# Fitting a minibinder to an archaeal death-on-curing toxin

This site poses a mixed chemical problem: basic and acidic side chains lie among hydrophobic helix surfaces and glycine-containing loops, so a binder must bury greasy groups without stranding polar ones. The target was a type II toxin-antitoxin system death-on-curing family toxin from Euryarchaeota.

Target sequence: MSKKRITVDEIMEMHEEIIERYGGESGILNRGELEFIVDQVNYTRKSIFWKAAIILRGITCGHPFLDGNKRTALEAADTFLRIHGYRISANDREKIEFILDLAMHGKELDEIVEWLKKNTEKL

Starting 90-residue minibinder: MEKVTVEVNGKGELVFVLLEFETEEEVKEFLEKLAKRAKKSPKLGKYPNIEEALKIEVKKEDGKVKVIIKSLSPDLTAEDVINAVMLALD

Folding the sequences together gives this model.
């Protein structure tokens, strides 16, 4: 079977690369939060957009890492979508404005799903 | 904080980052985090302090406090500044 799952270790590797590239402090504050997100994504019967939204909101608002949560959330969601044959099509400015707005105001999952549907394309 | 706006020109260069906060205390916390995170940035950390790399203006309007950030250095890309801001908002 081809791999259709994302793992905690993969997200942690993305986090380390983001910290190396952009600065900040590496480290995990709450591994259990990350495990919960991954379990929801891998083991629920939901759309891929719902699952990507769980990744975006869970990491951005749940803050499992010391630094780099917003950028890690974006990379993890995009990686998950690519595993399923999609990619986030928004440019960097659009992604950054969206993730900052999410972090500041929160968003219902349906709102995040709608943004993803408008800003995702097939590979 | 209520809103972040990022403006980049046609060449990909940063024009500004605009942040809207509700209180001066939030701005002080953001600026302290920005200075702290900049010291660990590969590029911003080369400056003795962030005011040598970034032009930061604070304005009070309509019960909000606005922070406008621009680059003072041609060596800083839009990505460098934007990611430092994102880290300061973590």
């Amino acid at each position: 079977m081809s791999k259709k799952r994302i793992t905690v270790d993969e997200i942690m590797e993305m986090h380390e690369e983001i910290i190396e590239r952009y600065g900040g402090e590496s480290g995990i504050l709450n591994r259990g939060e990350l495990e919960f997100i991954v379990d929801q994504v891998n083991y629920t019967r939901k759309s891929i957009f719902w699952k990507a939204a769980i990744i975006l909101r869970g990491i951005t608002c749940g803050h499992p890492f010391l630094d780099g949560n917003k950028r890690t959330a974006l990379e993890a969601a995009d990686t998950f979508l690519r595993i399923h044959g999609y990619r986030i099509s928004a440019n960097d400015r659009e992604k950054i404005e969206f993730i900052l707005d999410l972090a500041m105001h929160g968003k219902e999952l349906d709102e995040i799903v709608e943004w993803l549907k408008k800003n995702t394309e097939k590979l | 904080m209520e809103k972040v706006t990022v403006e980049v020109n046609g060449k990909g260069e940063l024009v500004f980052v605009l942040l809207e906060f509700e209180t001066e205390e939030e701005v002080k916390e953001f600026l302290e985090k920005l200075a702290k995170r900049a010291k660990k940035s590969p590029k911003l950390g080369k400056y003795p302090n962030i005011e040598e790399a970034l032009k930061i203006e604070v304005k009070k309007e309509d019960g909000k406090v606005k922070v406008i950030i621009k680059s003072l250095s041609p060596d800083l890309t839009a990505e460098d500044v934007i990611n430092a801001v994102m880290l300061a908002l973590d």

All structures and outcomes here were computed, and none was measured. Each candidate carried swaps in the binder and was compared with the working design, the best up to that point.

## 1. K40→N

K40, in the binder's first helix, formed a salt bridge with target E25. Predicted binding was essentially unchanged, and the starting design stayed. Asparagine lay against target G23 instead, perhaps offsetting the lost charge pair.

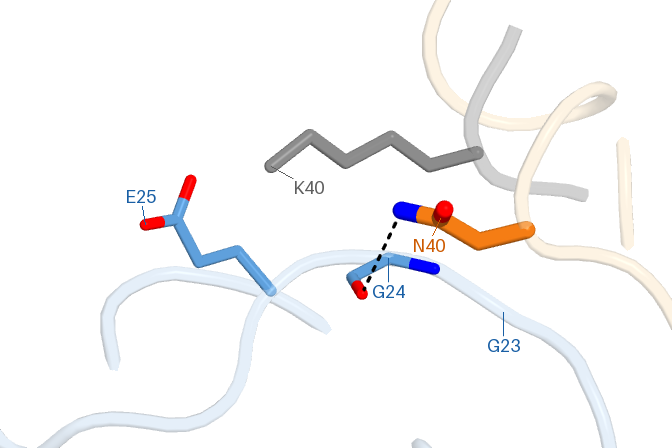
K40→N near target G23, G24 and E25, with the old side chain gray, the new one orange and target residues blue. Here and below, any dashes link polar atoms that lie close in one sampled model; some don't hold up in repeat predictions, and the text doesn't count them.

## 2. M1→N/V4→M

The binder's terminal M1 rested on target M104, and V4, in the first strand, touched target L100 and M104. The modelled interaction got weaker, and the pair was dropped. No reliable pose emerged, so the contacts could not explain why.

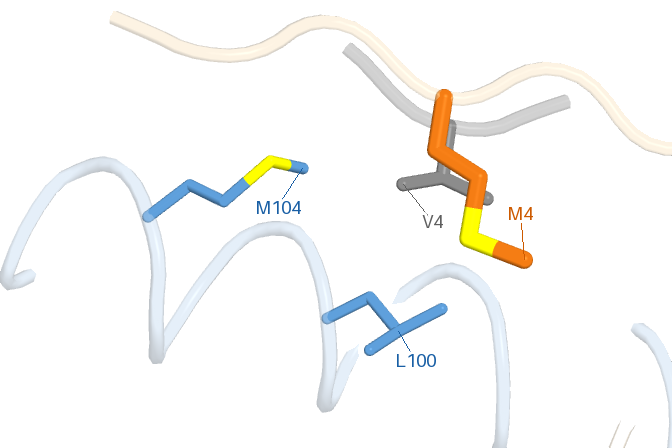
V4→M beside target L100 and M104.

## 3. S41→N

S41, in a binder loop, only grazed target Y22 and G23. This candidate was predicted to bind better and became the working design. Asparagine packed against Y22 and hydrogen-bonded to its backbone, suggesting that the longer amide reached a partner serine could not.

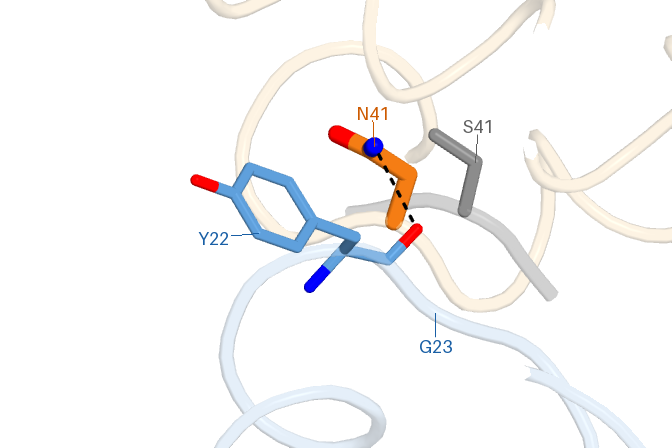
S41→N beside target Y22 and G23.

## 4. K40→N

With N41 now next door, binder K40 still paired with target E25. The swap left the modelled interaction about level and was not kept. Asparagine contacted target G23 and G24, hydrogen-bonding to the G24 backbone. The salt bridge appeared replaceable in both settings.

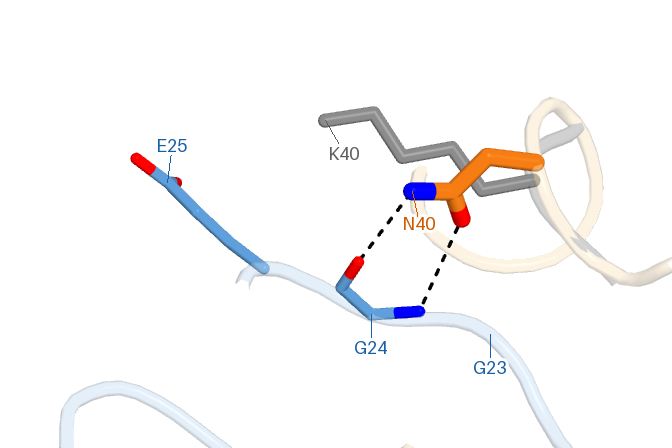
K40→N with target G23, G24 and E25.

## 5. E79→L/N83→Q

In the binder's second helix, E79 hydrogen-bonded to target Y22 but sat near the like-charged target D92. N83 lay against Y22 and hydrogen-bonded to target R71. Together the swaps were predicted to weaken binding greatly and were discarded. The complex could not be modelled with confidence, leaving the cause unresolved.

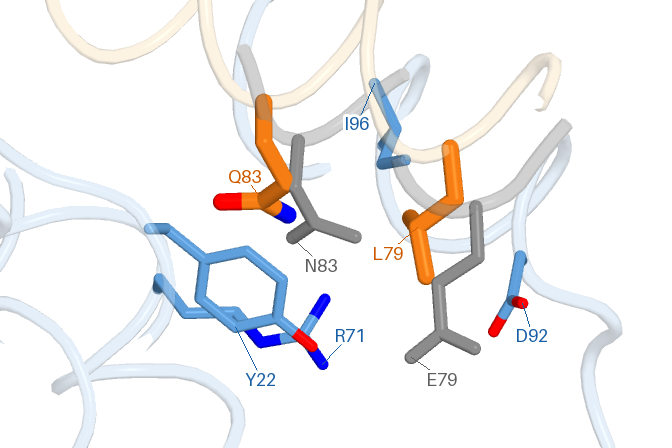
E79→L/N83→Q near target Y22, R71, D92 and I96.

## 6. V6→I/L87→F

V6, in the first strand, touched target R93 and made a backbone hydrogen bond with target E97. L87, in the second helix, met target G23. The modelled interaction got stronger, and both swaps were carried forward. I6 added packing against E97, while F87 settled against target Y22, G68 and R71. The ring plausibly filled this space more fully, though either swap could have supplied the gain.

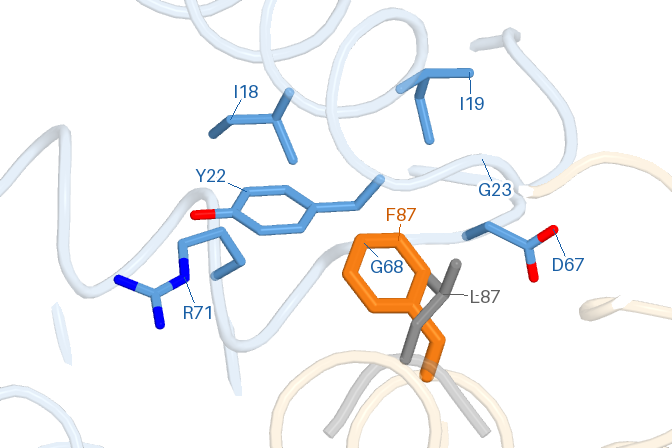
L87→F among target I18, Y22, G23, G68 and R71.

## 7. V8→L/G45→A/N83→E

Binder V8 brushed target R93, and loop residue G45 had no persistent contact. N83 rested on target Y22 and now hydrogen-bonded to both R71 and D92 of the target. The candidate was predicted to bind worse and was set aside. L8 packed against R93, and A45 remained uninvolved. E83 formed a salt bridge with R71 but lost the D92 bond, a possible cause, since an amide can donate to a carboxylate and a charged glutamate cannot.

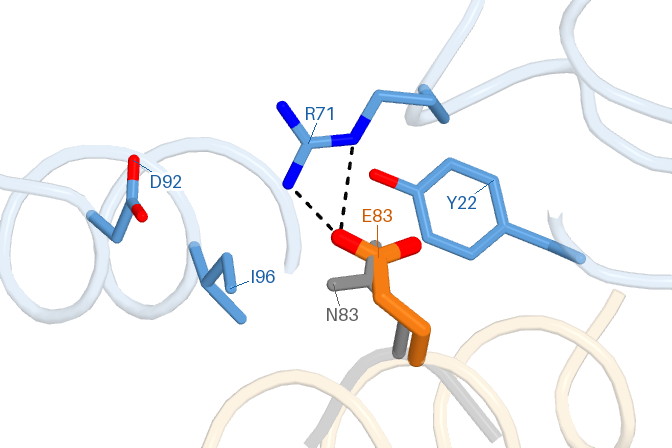
N83→E with target Y22, R71, D92 and I96.

## 8. E79→S/I82→L

Binder E79 pressed against target D92, acid against acid, while I82, a helical turn along, contacted target I96. The modelled interaction got much stronger, making this the working design. S79 hydrogen-bonded to D92, and L82 reached target R93 as well as I96. Trading repulsion for a hydrogen bond probably helped, but its share could not be separated from leucine's added packing.

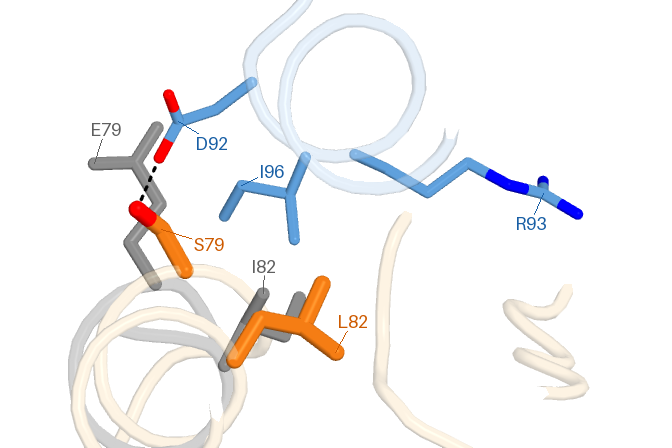
E79→S/I82→L facing target D92, R93 and I96.

## 9. V4→L/L82→V

Binder V4 sat on target L100 and M104, and L82 spanned target R93 and I96. Predicted binding fell sharply, so neither swap stayed. L4 kept only L100, V82 kept only I96, and binder S79 stopped packing against target D92. Valine was probably too short at 82, although leucine may also have fitted poorly at 4.

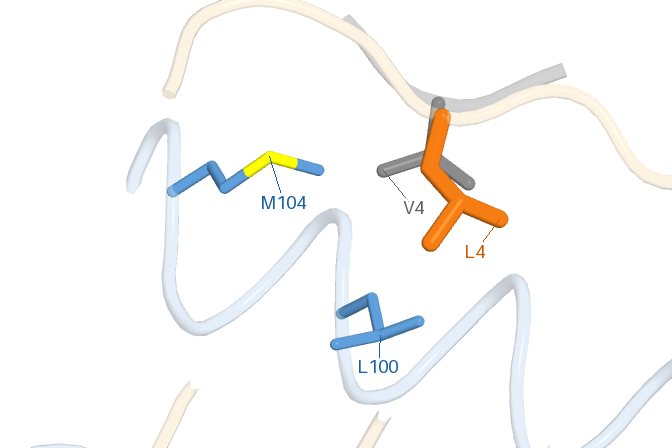
V4→L beside target L100 and M104.

## 10. I6→M/N83→D

Binder I6 touched target E97 and made a backbone hydrogen bond with target R93, while N83 linked target R71 and D92. This pair was predicted to bind far worse and was rejected. M6 packed against R93 and E97 without the backbone bond. D83, like glutamate before it, paired with R71 and gave up D92, again hinting that an acid suited only half of this environment.

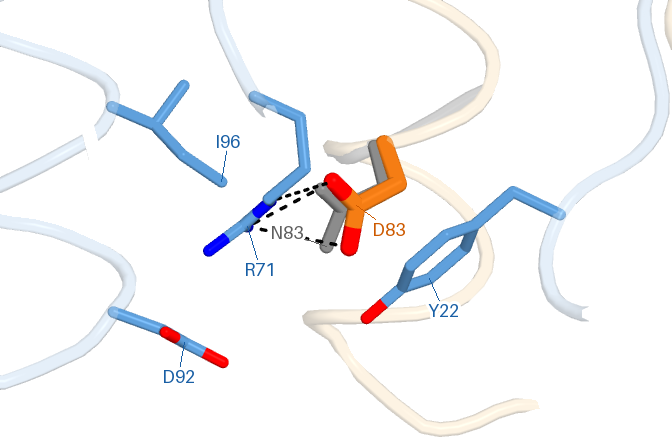
N83→D with target Y22, R71, D92 and I96.

## 11. E2→T

E2, at the start of the first strand, made only glancing contact with target M104 and H105. The prediction hardly moved, and the working design stood. Threonine was equally peripheral, which probably explained the indifference.

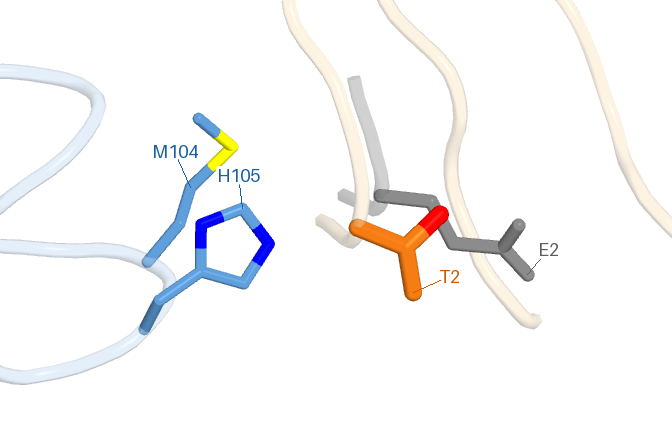
E2→T near target M104 and H105.

## 12. N83→R/F87→V

Binder N83 bonded to target R71 and D92, and F87 nestled among target I18, Y22, G68 and R71. The modelled interaction got much weaker, and the swaps were abandoned. R83 made a salt bridge with D92 but lost R71, mirroring the acids. V87 no longer reached I18 or G68, and binder N41 lost its bond to the Y22 backbone. Both misplaced charge and reduced packing could have contributed.

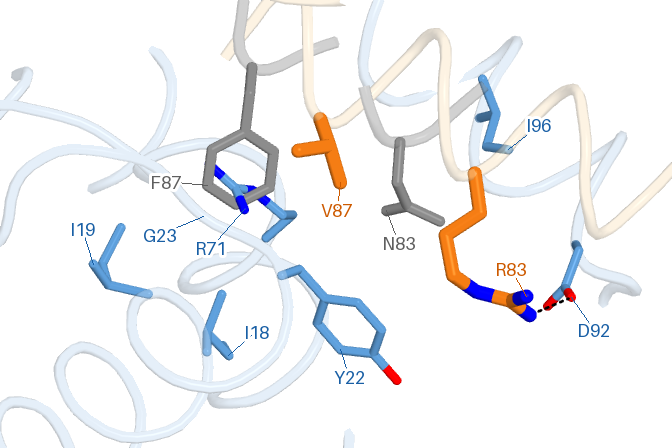
N83→R/F87→V among target I18, Y22, R71 and D92.

## 13. I69→A/L72→I

Neither I69, in the binder's fourth strand, nor loop residue L72 had lasting contact with the target. The candidate was predicted to bind about equally well and was not adopted. Both replacements also stayed clear of the interface, consistent with the lack of effect.

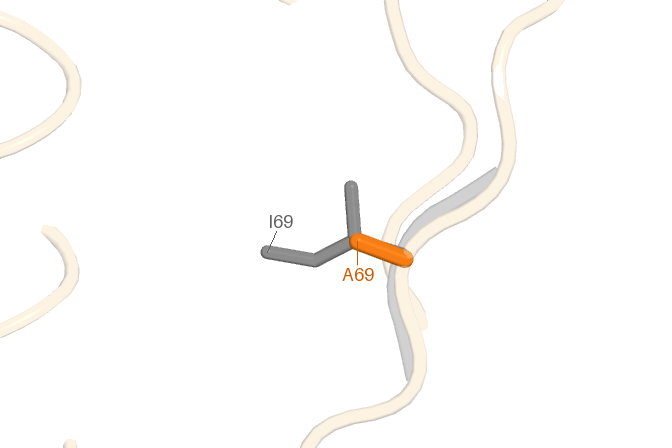
I69→A, with no target residue close enough to be drawn.

## 14. M1→I/R37→K/P42→N

Binder M1 touched target M104, R37 in the first helix paired with target D67, and loop residue P42 lay against target R21 and Y22. The combination was predicted to strengthen binding and became the working design. I1 retained M104, while K37 kept the salt bridge and added packing on target G24. N42 formed a backbone-to-backbone hydrogen bond with R21. Proline lacks a backbone NH, making its replacement an attractive explanation, but no swap was tested alone.

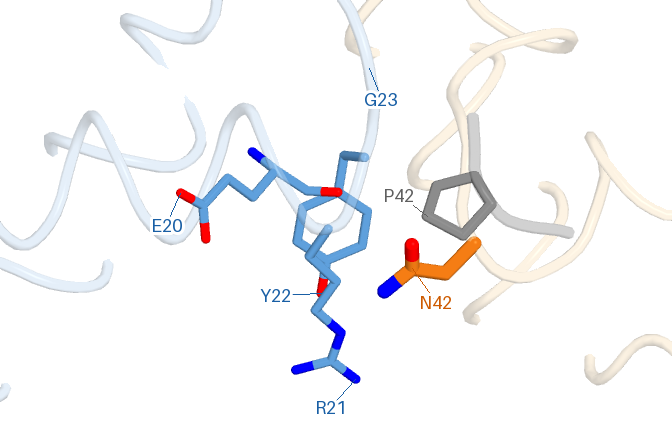
P42→N beside target E20, R21, Y22 and G23.

## 15. N41→F/S79→N

Binder N41 hydrogen-bonded to the backbone of target Y22, and S79 to target D92. Predicted binding was far weaker, and the working design was retained. F41 packed on target Y22 and G23, and N79 on D92, but both hydrogen bonds vanished, as did binder N42's contacts with target R21. Extra bulk apparently could not replace well-placed polar groups.

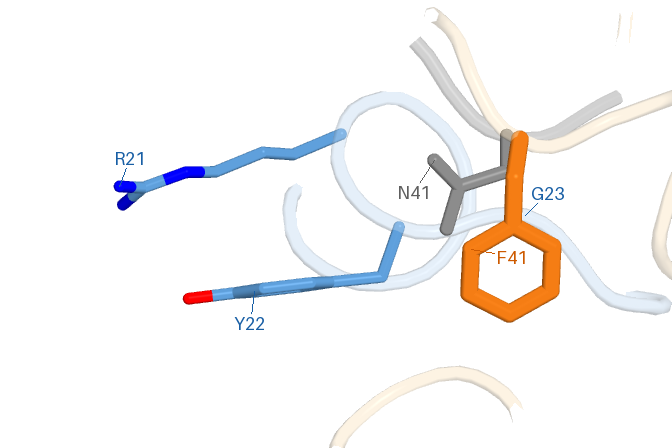
N41→F beside target R21, Y22 and G23.

## 16. M86→F/F87→Y

In the second helix, M86 contacted target K70, R71 and I96, while F87 touched target I18, Y22, G68 and R71. These swaps were predicted to weaken binding substantially and were not kept. F86 additionally reached target L74, I99 and L100, but Y87 lost I18 and G68, and binder N42's backbone bond to target R21 disappeared. The larger side chains may have shifted the binder out of its seat.

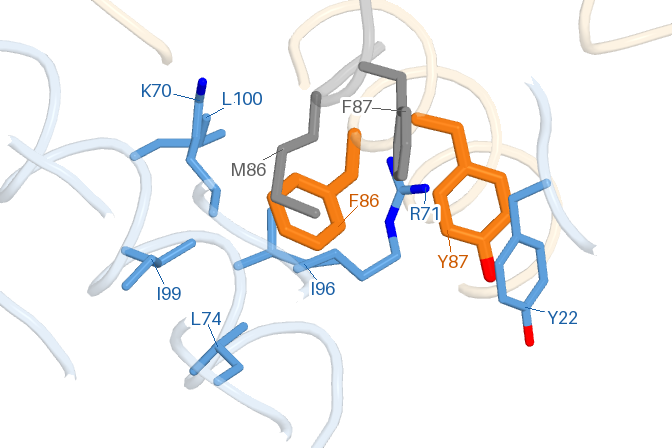
M86→F/F87→Y among target Y22, K70, R71, L74, I96, I99 and L100.

## What this target wants

The best design was candidate 14, carrying M1→I/V6→I/R37→K/S41→N/P42→N/E79→S/I82→L/L87→F. It had a confidently modelled interface and was predicted to bind far better than the start.

Final sequence: IEKVTIEVNGKGELVFVLLEFETEEEVKEFLEKLAKKAKKNNKLGKYPNIEEALKIEVKKEDGKVKVIIKSLSPDLTASDVLNAVMFALD

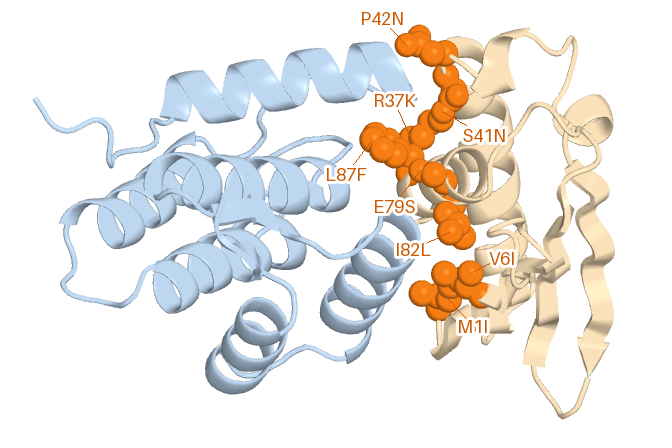
The final complex, with the target pale blue, the binder pale orange and side chains that differ from the start as orange spheres.

The predictions favored a second helix combining small polar groups with fitted hydrophobes: serine at 79 for target D92, leucine at 82 for target R93 and I96, asparagine at 83 between target R71 and D92, methionine at 86 against target K70 and I96, and phenylalanine at 87 against target I18, Y22, G68 and R71. Binder D90, never varied, paired with K70.

Elsewhere they favored asparagines at 41 and 42 bonding to the target backbone at Y22 and R21, a base at 37 for target D67, and aliphatic residues at 1, 4 and 6 along target M104 and E97. The swaps at binder positions 2, 40, 69 and 72 made little difference.

The models argued against an acid at 79, either charge at 83, valine at 82 or 87, larger residues at 4, aromatics at 41 or 86, and tyrosine at 87. Apart from the gain with N41, these preferences came from combined swaps and remain inferences about individual positions.